User: The target is the energy transducer TonB from Sphingomonas: MDETPPRWLRGRLNDGDYPGAVGEAGIHGTVTVKFMVWTDGRVRTCEILRSSGNPTLDDTTCRLIQKRFRYRPSLDADGHPVPAWLIENHEWVIQGG

The starting antibody Fv, with each chain numbered sequentially, is: VH: EVQLQQSGAELVKAGASVKLSCPASGLTFRDYSMHWVKQRPEQGLEWIGRIDPGYGYSKFDPKFQGKATITADTSSNTAYLQLSSLTSEDTAVYYCARIEPPGLAYWGQGTTLTVSS VL: DIQMTQSSSSFSVSLGDRVTITCKATEDIDEILAWYQQKPGSAPRLLISGASHLHTGVPSRFSGSGSGKDYTLSITSLQTEDVATYYCQQDMDSLYTFGGGTKLEIK

Structure prediction before any mutation:
Amino acid sequence: MDETPPRWLRGRLNDGDYPGAVGEAGIHGTVTVKFMVWTDGRVRTCEILRSSGNPTLDDTTCRLIQKRFRYRPSLDADGHPVPAWLIENHEWVIQGG
Amino acid sequence: EVQLQQSGAELVKAGASVKLSCPASGLTFRDYSMHWVKQRPEQGLEWIGRIDPGYGYSKFDPKFQGKATITADTSSNTAYLQLSSLTSEDTAVYYCARIEPPGLAYWGQGTTLTVSS
Amino acid sequence: DIQMTQSSSSFSVSLGDRVTITCKATEDIDEILAWYQQKPGSAPRLLISGASHLHTGVPSRFSGSGSGKDYTLSITSLQTEDVATYYCQQDMDSLYTFGGGTKLEIK
Repeated sequence: MDETPPRWLRGRLNDGDYPGAVGEAGIHGTVTVKFMVWTDGRVRTCEILRSSGNPTLDDTTCRLIQKRFRYRPSLDADGHPVPAWLIENHEWVIQGG
Repeated sequence: EVQLQQSGAELVKAGASVKLSCPASGLTFRDYSMHWVKQRPEQGLEWIGRIDPGYGYSKFDPKFQGKATITADTSSNTAYLQLSSLTSEDTAVYYCARIEPPGLAYWGQGTTLTVSS
Repeated sequence: DIQMTQSSSSFSVSLGDRVTITCKATEDIDEILAWYQQKPGSAPRLLISGASHLHTGVPSRFSGSGSGKDYTLSITSLQTEDVATYYCQQDMDSLYTFGGGTKLEIK
């Protein structure tokens, strides 16, 4: 199928989203997630593919993506919205560095 | 056609471990997470956890941390649930299920585990 | 962790009834909710995902609705094959939490 891929419109993870105890412990890492962009441009089903090394960072990433991220949905060859998977890496870095 | 053909019933003594299997066919095994769900007799469904077979990442409900281990073998397209230190509370039917986003669209027939004293 | 509550554990119903089953989350789950049907001796069957989207092959007498924390499953013109236990399930926090189930029994 000659689908047009989803296009990110808005939503991000910010330094202030670092879970408190995790940030205080100096924990950092990159999480790889897979999530589905629905036909309404909202994110459904978010799964961890590769852990950041910390389950709280992993869960926070998926929760915030599902809550905040919005896309123009993928379009099929006829221009109709269809669900599509995206895989993204999200890096959590130590604040103040 | 996706099919999840779970292993047969198990009778195991308390204190032992057991490993249940969920061979899958008719799917791209590496691409979708595999889930395990517990149901005690006359009780509701409890999600145990999942694994992403391609990346090997597994995630558990906190109630099953230390009790359950989930693994996958992509060469045989099989997901496994291992339960340790079995007690009478572990007597249940255990289902494997595969996500068809969004939702658990494919389910195995269930494996009955009976833990004897 | 997000908990899911189905306030009624069972209903006695008659054929042809309209039945409404409710499910409440402890926090906003943004319609990231599914409904399952389970008949005795069988595995659960996915009915609805995304709060309102009928899964392929599910009869149109089933519908889902809701937002925020409050969700419902409705069955219009109940049929004998609809006698089952119904579970809601959320995955907003990546923990696939089920409600306690609501059993339908025909008089």

Reply: All structures and binding outcomes here are computational estimates, and none has been measured.

User: The first round is heavy S33R, in CDR-H1, where the serine hydrogen-bonds to target E47. Is predicted binding diminished in this variant?

Reply: Yes, greatly, so the starting sequence remains the working design. No reliable pose emerges. Although arginine complements glutamate in charge, it is probably too bulky for the space serine occupies.

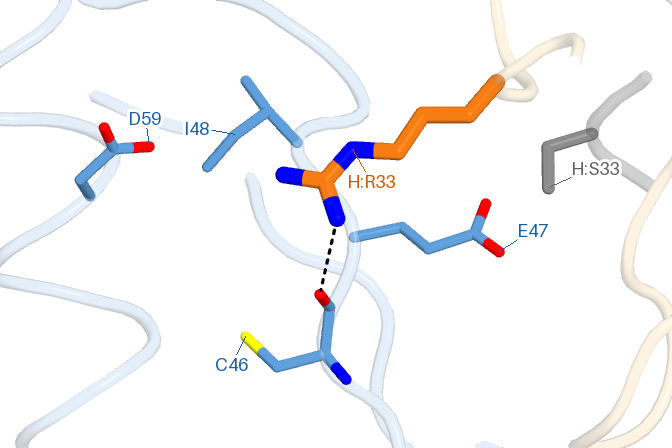
Heavy S33R near target C46, E47, I48 and D59, with the old side chain gray, the new one orange and target residues blue. Here and below, any dashes link polar atoms that lie close in one sampled model; the discussion ignores those that don't recur across predictions.

User: Heavy D31, in CDR-H1, makes a backbone hydrogen bond to target K34. Would D31Q disrupt modelled binding?

Reply: Yes, binding is predicted to suffer, and D31 stays. The variant cannot be placed with confidence. Glutamine could make the same backbone bond, so the loss may lie in removing a negative charge near the lysine.

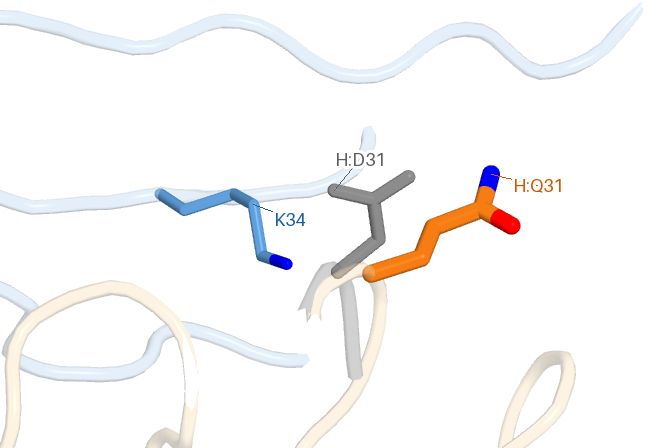
Heavy D31Q laid onto the earlier design's pose, beside target K34.

User: Light E31, in CDR-L1, forms a salt bridge with target R42. Would you expect E31D to help engagement?

Reply: No, predicted engagement seems unaffected, and the working design keeps E31. Aspartate makes the same salt bridge, which suggests that charge matters more here than reach.

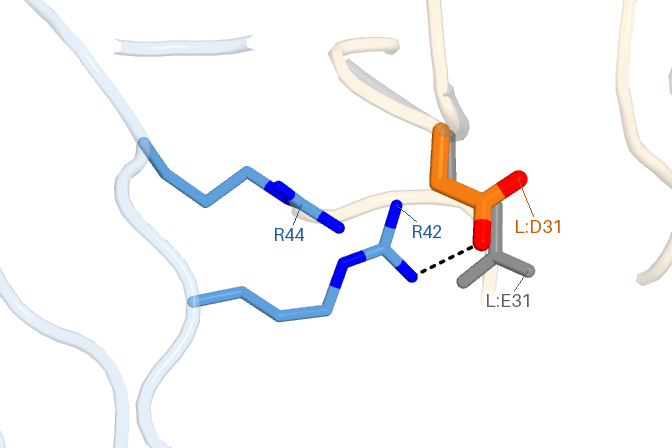
Light E31D beside target R42 and R44.

User: Light D30, in CDR-L1, has a salt bridge and a backbone hydrogen bond with target R42, while light G50, in CDR-L2, grazes target R44. What does D30V with G50P do to predicted binding?

Reply: It weakens sharply in the model, and neither substitution is kept. There is no dependable pose. Valine removes a charge and proline may distort its loop, but their effects cannot be separated.

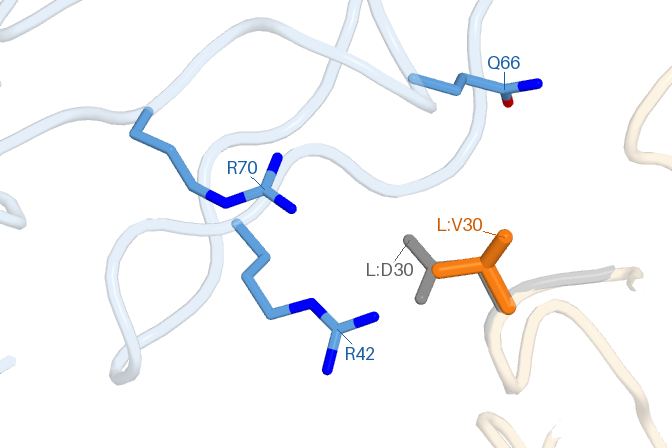
Light D30V laid onto the earlier design's pose, with target R42, Q66 and R70.

User: Light I32, in CDR-L1, rests against target Q66. Is I32A expected to enhance or reduce affinity?

Reply: It is expected to enhance it, and I32A enters the working design. Alanine only brushes target Q66, so the contacts do not explain the gain. Perhaps the branched isoleucine crowds this spot.

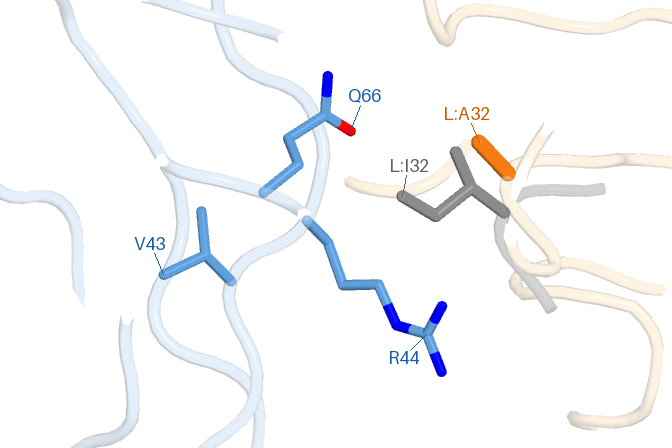
Light I32A with target V43, R44 and Q66.

User: Heavy R50, in CDR-H2, lies against target E47, and heavy I99, in CDR-H3, against target T45. Is modelled binding diminished with R50N and I99R together?

Reply: Yes, the predicted loss is large, and both are discarded. No trustworthy pose is found. Removing a positive charge beside target E47 could be responsible, as could forcing a long, charged residue into a packing position.

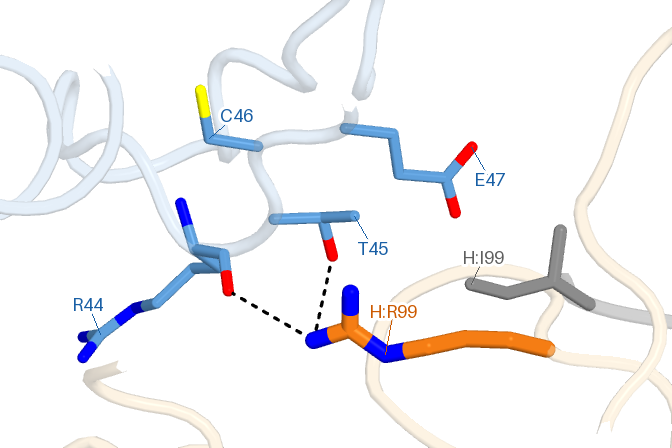
Heavy I99R with target R44, T45, C46 and E47.

User: In CDR-L3, light D91 hydrogen-bonds to target T45, and light M92 meets target Q66 through packing and a backbone hydrogen bond. Would D91E with M92F disrupt predicted binding?

Reply: No, the pair enhances it in the model, and both carry forward. Light E91 still bonds to target T45, while light F92 lies against target R63 and Q66. Light D30 gains contact with target K67, and heavy Y57 loses target S51. The ring may cover the aliphatic stretches of those helix side chains, though this round isolates neither substitution.

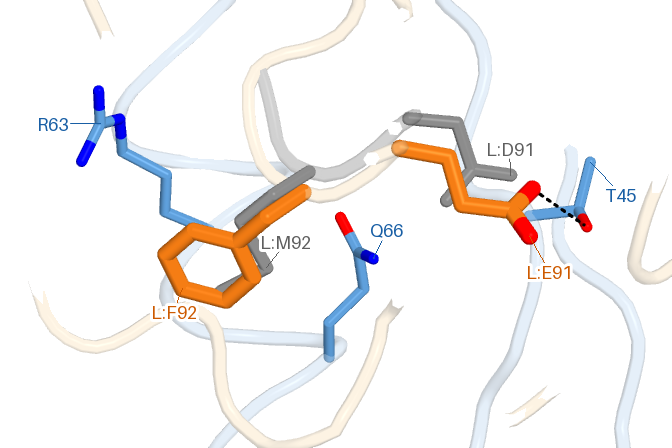
Light M92F and D91E with target T45, R63 and Q66.

User: Heavy Y57, in CDR-H2, sits against target I48 and L49. Would you expect Y57K to help engagement?

Reply: No, it is predicted to hinder engagement severely, so Y57 stays. The pose is uncertain, but a flexible, charged lysine is probably a poor replacement for a ring beside two hydrophobic residues.

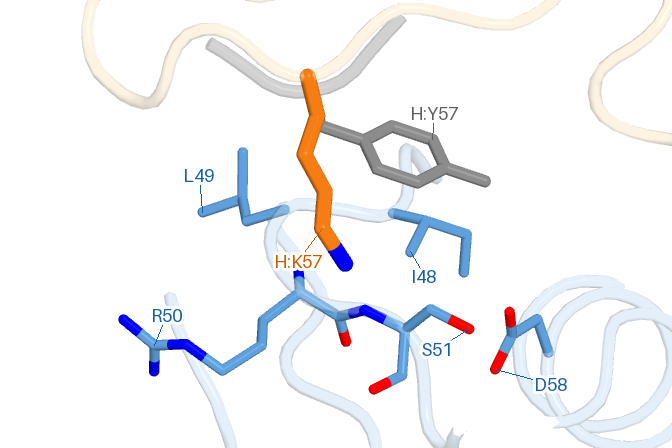
Heavy Y57K laid onto the earlier design's pose, with target I48, L49, R50, S51 and D58.

User: Heavy R50 now packs and forms a salt bridge with target E47, and hydrogen-bonds to the backbone of target I48. Light D28, in CDR-L1, just reaches target K67. What does heavy R50L with light D28E do to computed binding?

Reply: It weakens greatly in the prediction, and the pair is dropped. Neither new residue keeps a stable contact. Light Y96 loses its hydrogen bond to target E47, although light S94 gains one to target D59. Losing the arginine's polar network seems the likelier cause, but D28E may contribute.

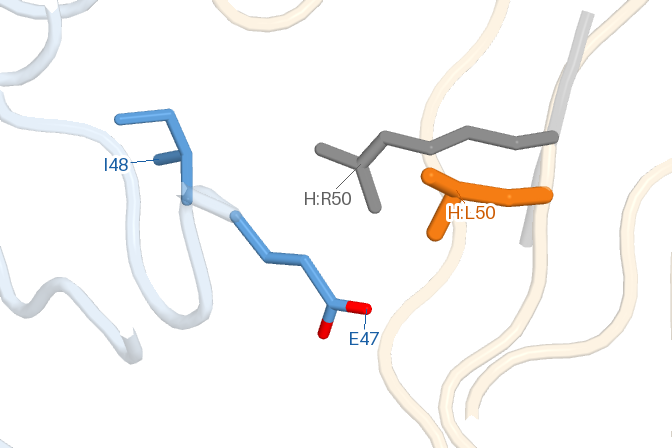
Heavy R50L beside target E47 and I48.

User: The next round returns to light E31 and its salt bridge with target R42. Is E31Y expected to enhance or reduce affinity?

Reply: It is expected to reduce it greatly, so E31 remains. Tyrosine leans on target R42 without pairing charges, and light D30 loses both its backbone bond to that arginine and its contact with target K67. Since aspartate is tolerated, this position appears to need an acid.

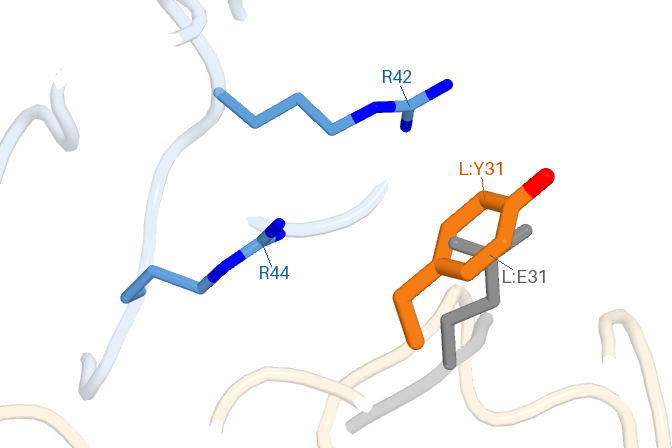
Light E31Y beside target R42 and R44.

User: Heavy Y32, in CDR-H1, rests on target W85, and heavy I99 on target T45. Is predicted binding diminished with Y32N and I99L?

Reply: No, it is predicted to be enhanced, and both join the working design. Heavy N32 keeps the packing and adds a hydrogen bond to target W85, while heavy L99 lightly touches target T45, E47 and W85. Light Y96 gains packing against target E47, and light D30 loses target K67. The new hydrogen bond may help, but so may leucine's different shape.

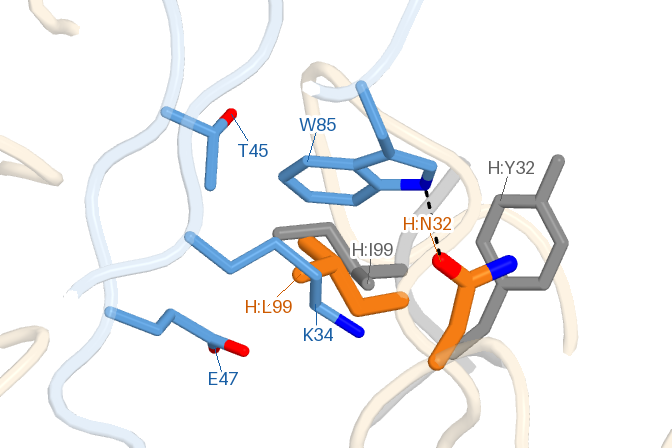
Heavy Y32N and I99L with target K34, T45, E47 and W85.

User: Given that heavy L99 only skims target T45, E47 and W85, would L99N disrupt modelled binding?

Reply: Yes, predicted binding is weaker, and L99 stays. Asparagine hydrogen-bonds to target E47, but heavy R50 loses its salt bridge there. New links from heavy K59 to target D59, and from light D30 and E31 to target R44, do not compensate. A polar residue here may disturb the pairing around target E47.

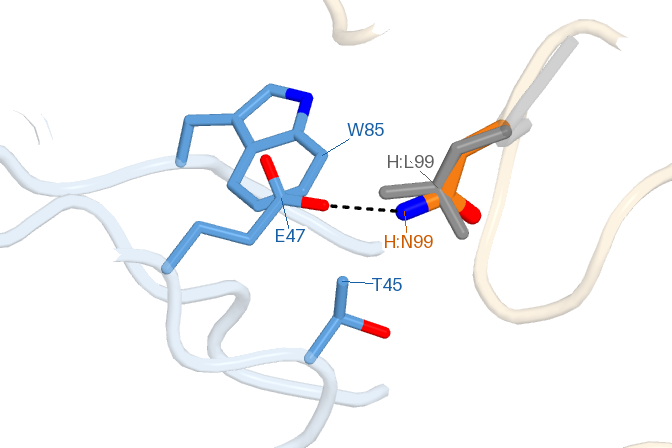
Heavy L99N with target T45, E47 and W85.

User: Heavy P101, in CDR-H3, contacts target M36, T45 and W85. Would you expect P101S to help engagement?

Reply: Yes, it is predicted to help, and it carries forward. Serine packs only against target M36, but heavy L99 now settles against target W85 and heavy E100 makes a backbone hydrogen bond to it, while heavy N32 loses its own. Light D28 also gains a salt bridge with target K67. Releasing proline's constraint probably lets the loop fit better.

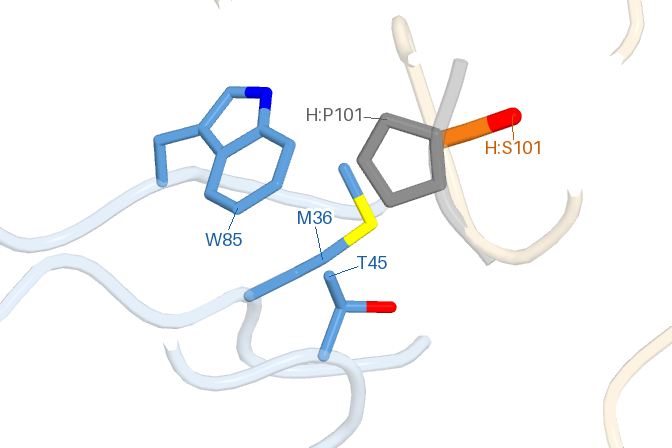
Heavy P101S with target M36, T45 and W85.

User: Heavy Y57 currently covers target I48, L49 and S51. What does Y57L do to predicted binding?

Reply: It weakens in the model, so tyrosine is retained. Leucine keeps target I48 and L49 but misses S51. The penalty is smaller than with lysine, suggesting that hydrophobicity does part of the job and a broad ring does it better.

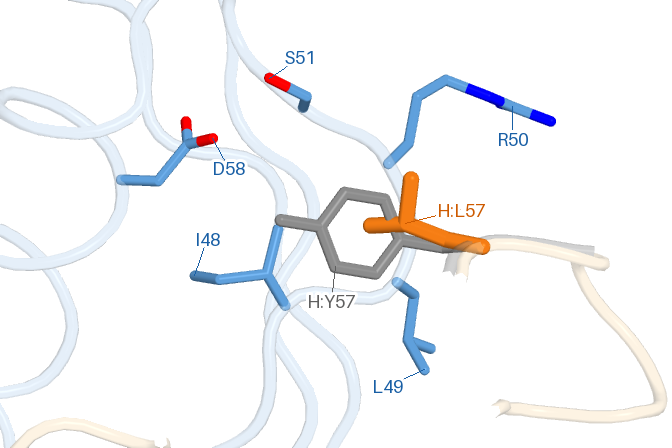
Heavy Y57L with target I48, L49, R50, S51 and D58.

User: Heavy L99 now nestles against target T45 and W85. Is L99P expected to enhance or reduce affinity?

Reply: A large reduction is expected, and the working design is unchanged. Proline holds no consistent contact, and heavy R50 again loses its salt bridge with target E47, though light D30 and E31 gain links to target R44. Proline probably both removes packing and reshapes the loop.

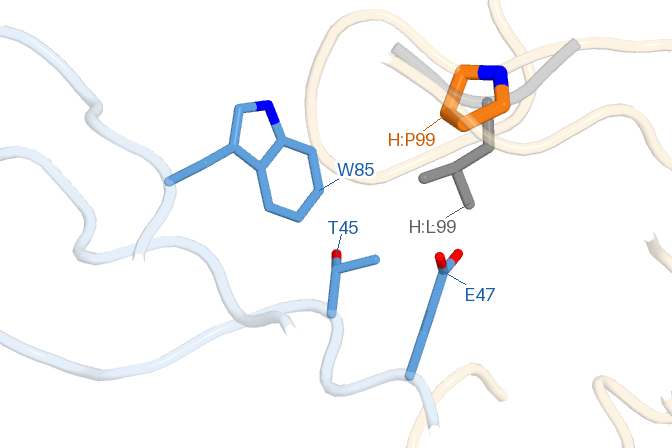
Heavy L99P with target T45, E47 and W85.

User: Light E91 now makes only glancing contact with target T45 and Q66. Is predicted binding diminished by E91D, which restores the starting residue?

Reply: No, it is predicted to be enhanced, and D91 is adopted. Aspartate hydrogen-bonds to target T45, light E31 gains a salt bridge with target R44, and light S94 bonds to the backbone of target C46. Heavy Y57 loses target S51, and light D93 its salt bridge with target R63. The shorter acid seems to fit better, hinting that M92F drove the earlier paired gain, although the background has since changed.

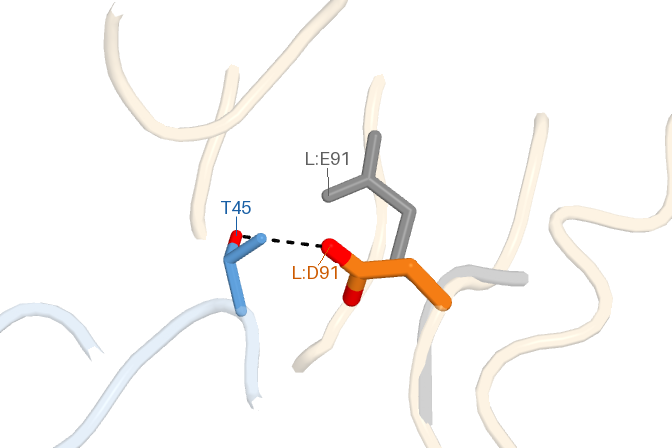
Light E91D beside target T45.

User: Which design is best overall?

Reply: The working design, with heavy Y32N, I99L and P101S and light I32A and M92F, is predicted to bind far better than the start and has a confidently modelled interface: VH: EVQLQQSGAELVKAGASVKLSCPASGLTFRDNSMHWVKQRPEQGLEWIGRIDPGYGYSKFDPKFQGKATITADTSSNTAYLQLSSLTSEDTAVYYCARLESPGLAYWGQGTTLTVSS VL: DIQMTQSSSSFSVSLGDRVTITCKATEDIDEALAWYQQKPGSAPRLLISGASHLHTGVPSRFSGSGSGKDYTLSITSLQTEDVATYYCQQDFDSLYTFGGGTKLEIK

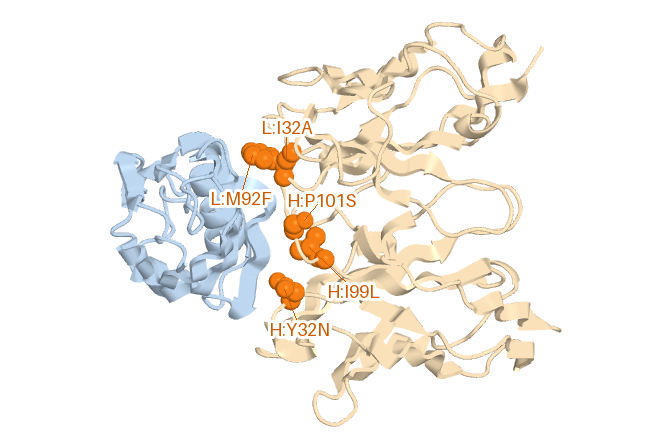
The final complex, with the target pale blue, the binder pale orange and side chains that differ from the start as orange spheres.

User: What does this target want from a binder?

Reply: The predictions favor acids at light 30 and 31, facing target R42 and R44, and a small heavy S33 alongside heavy R50 at target E47. They favor aromatic rings at heavy 57, over target I48 and L49, and at light 92, against the helix bearing target R63, Q66 and K67. Nearby, light 32 does better small, and light 91 as a short acid bonding to target T45. Around target M36 and W85, the preferred combination is heavy N32 for hydrogen bonding, L99 for packing and S101 in place of a rigid proline. The evidence for light 30 and 92 and heavy 32 and 50 comes only from paired substitutions.

The predictions disfavor arginine at heavy 33, losing the acid at heavy 31 or light 31, trading the ring at heavy 57 for lysine or leucine, and putting asparagine or proline at heavy 99.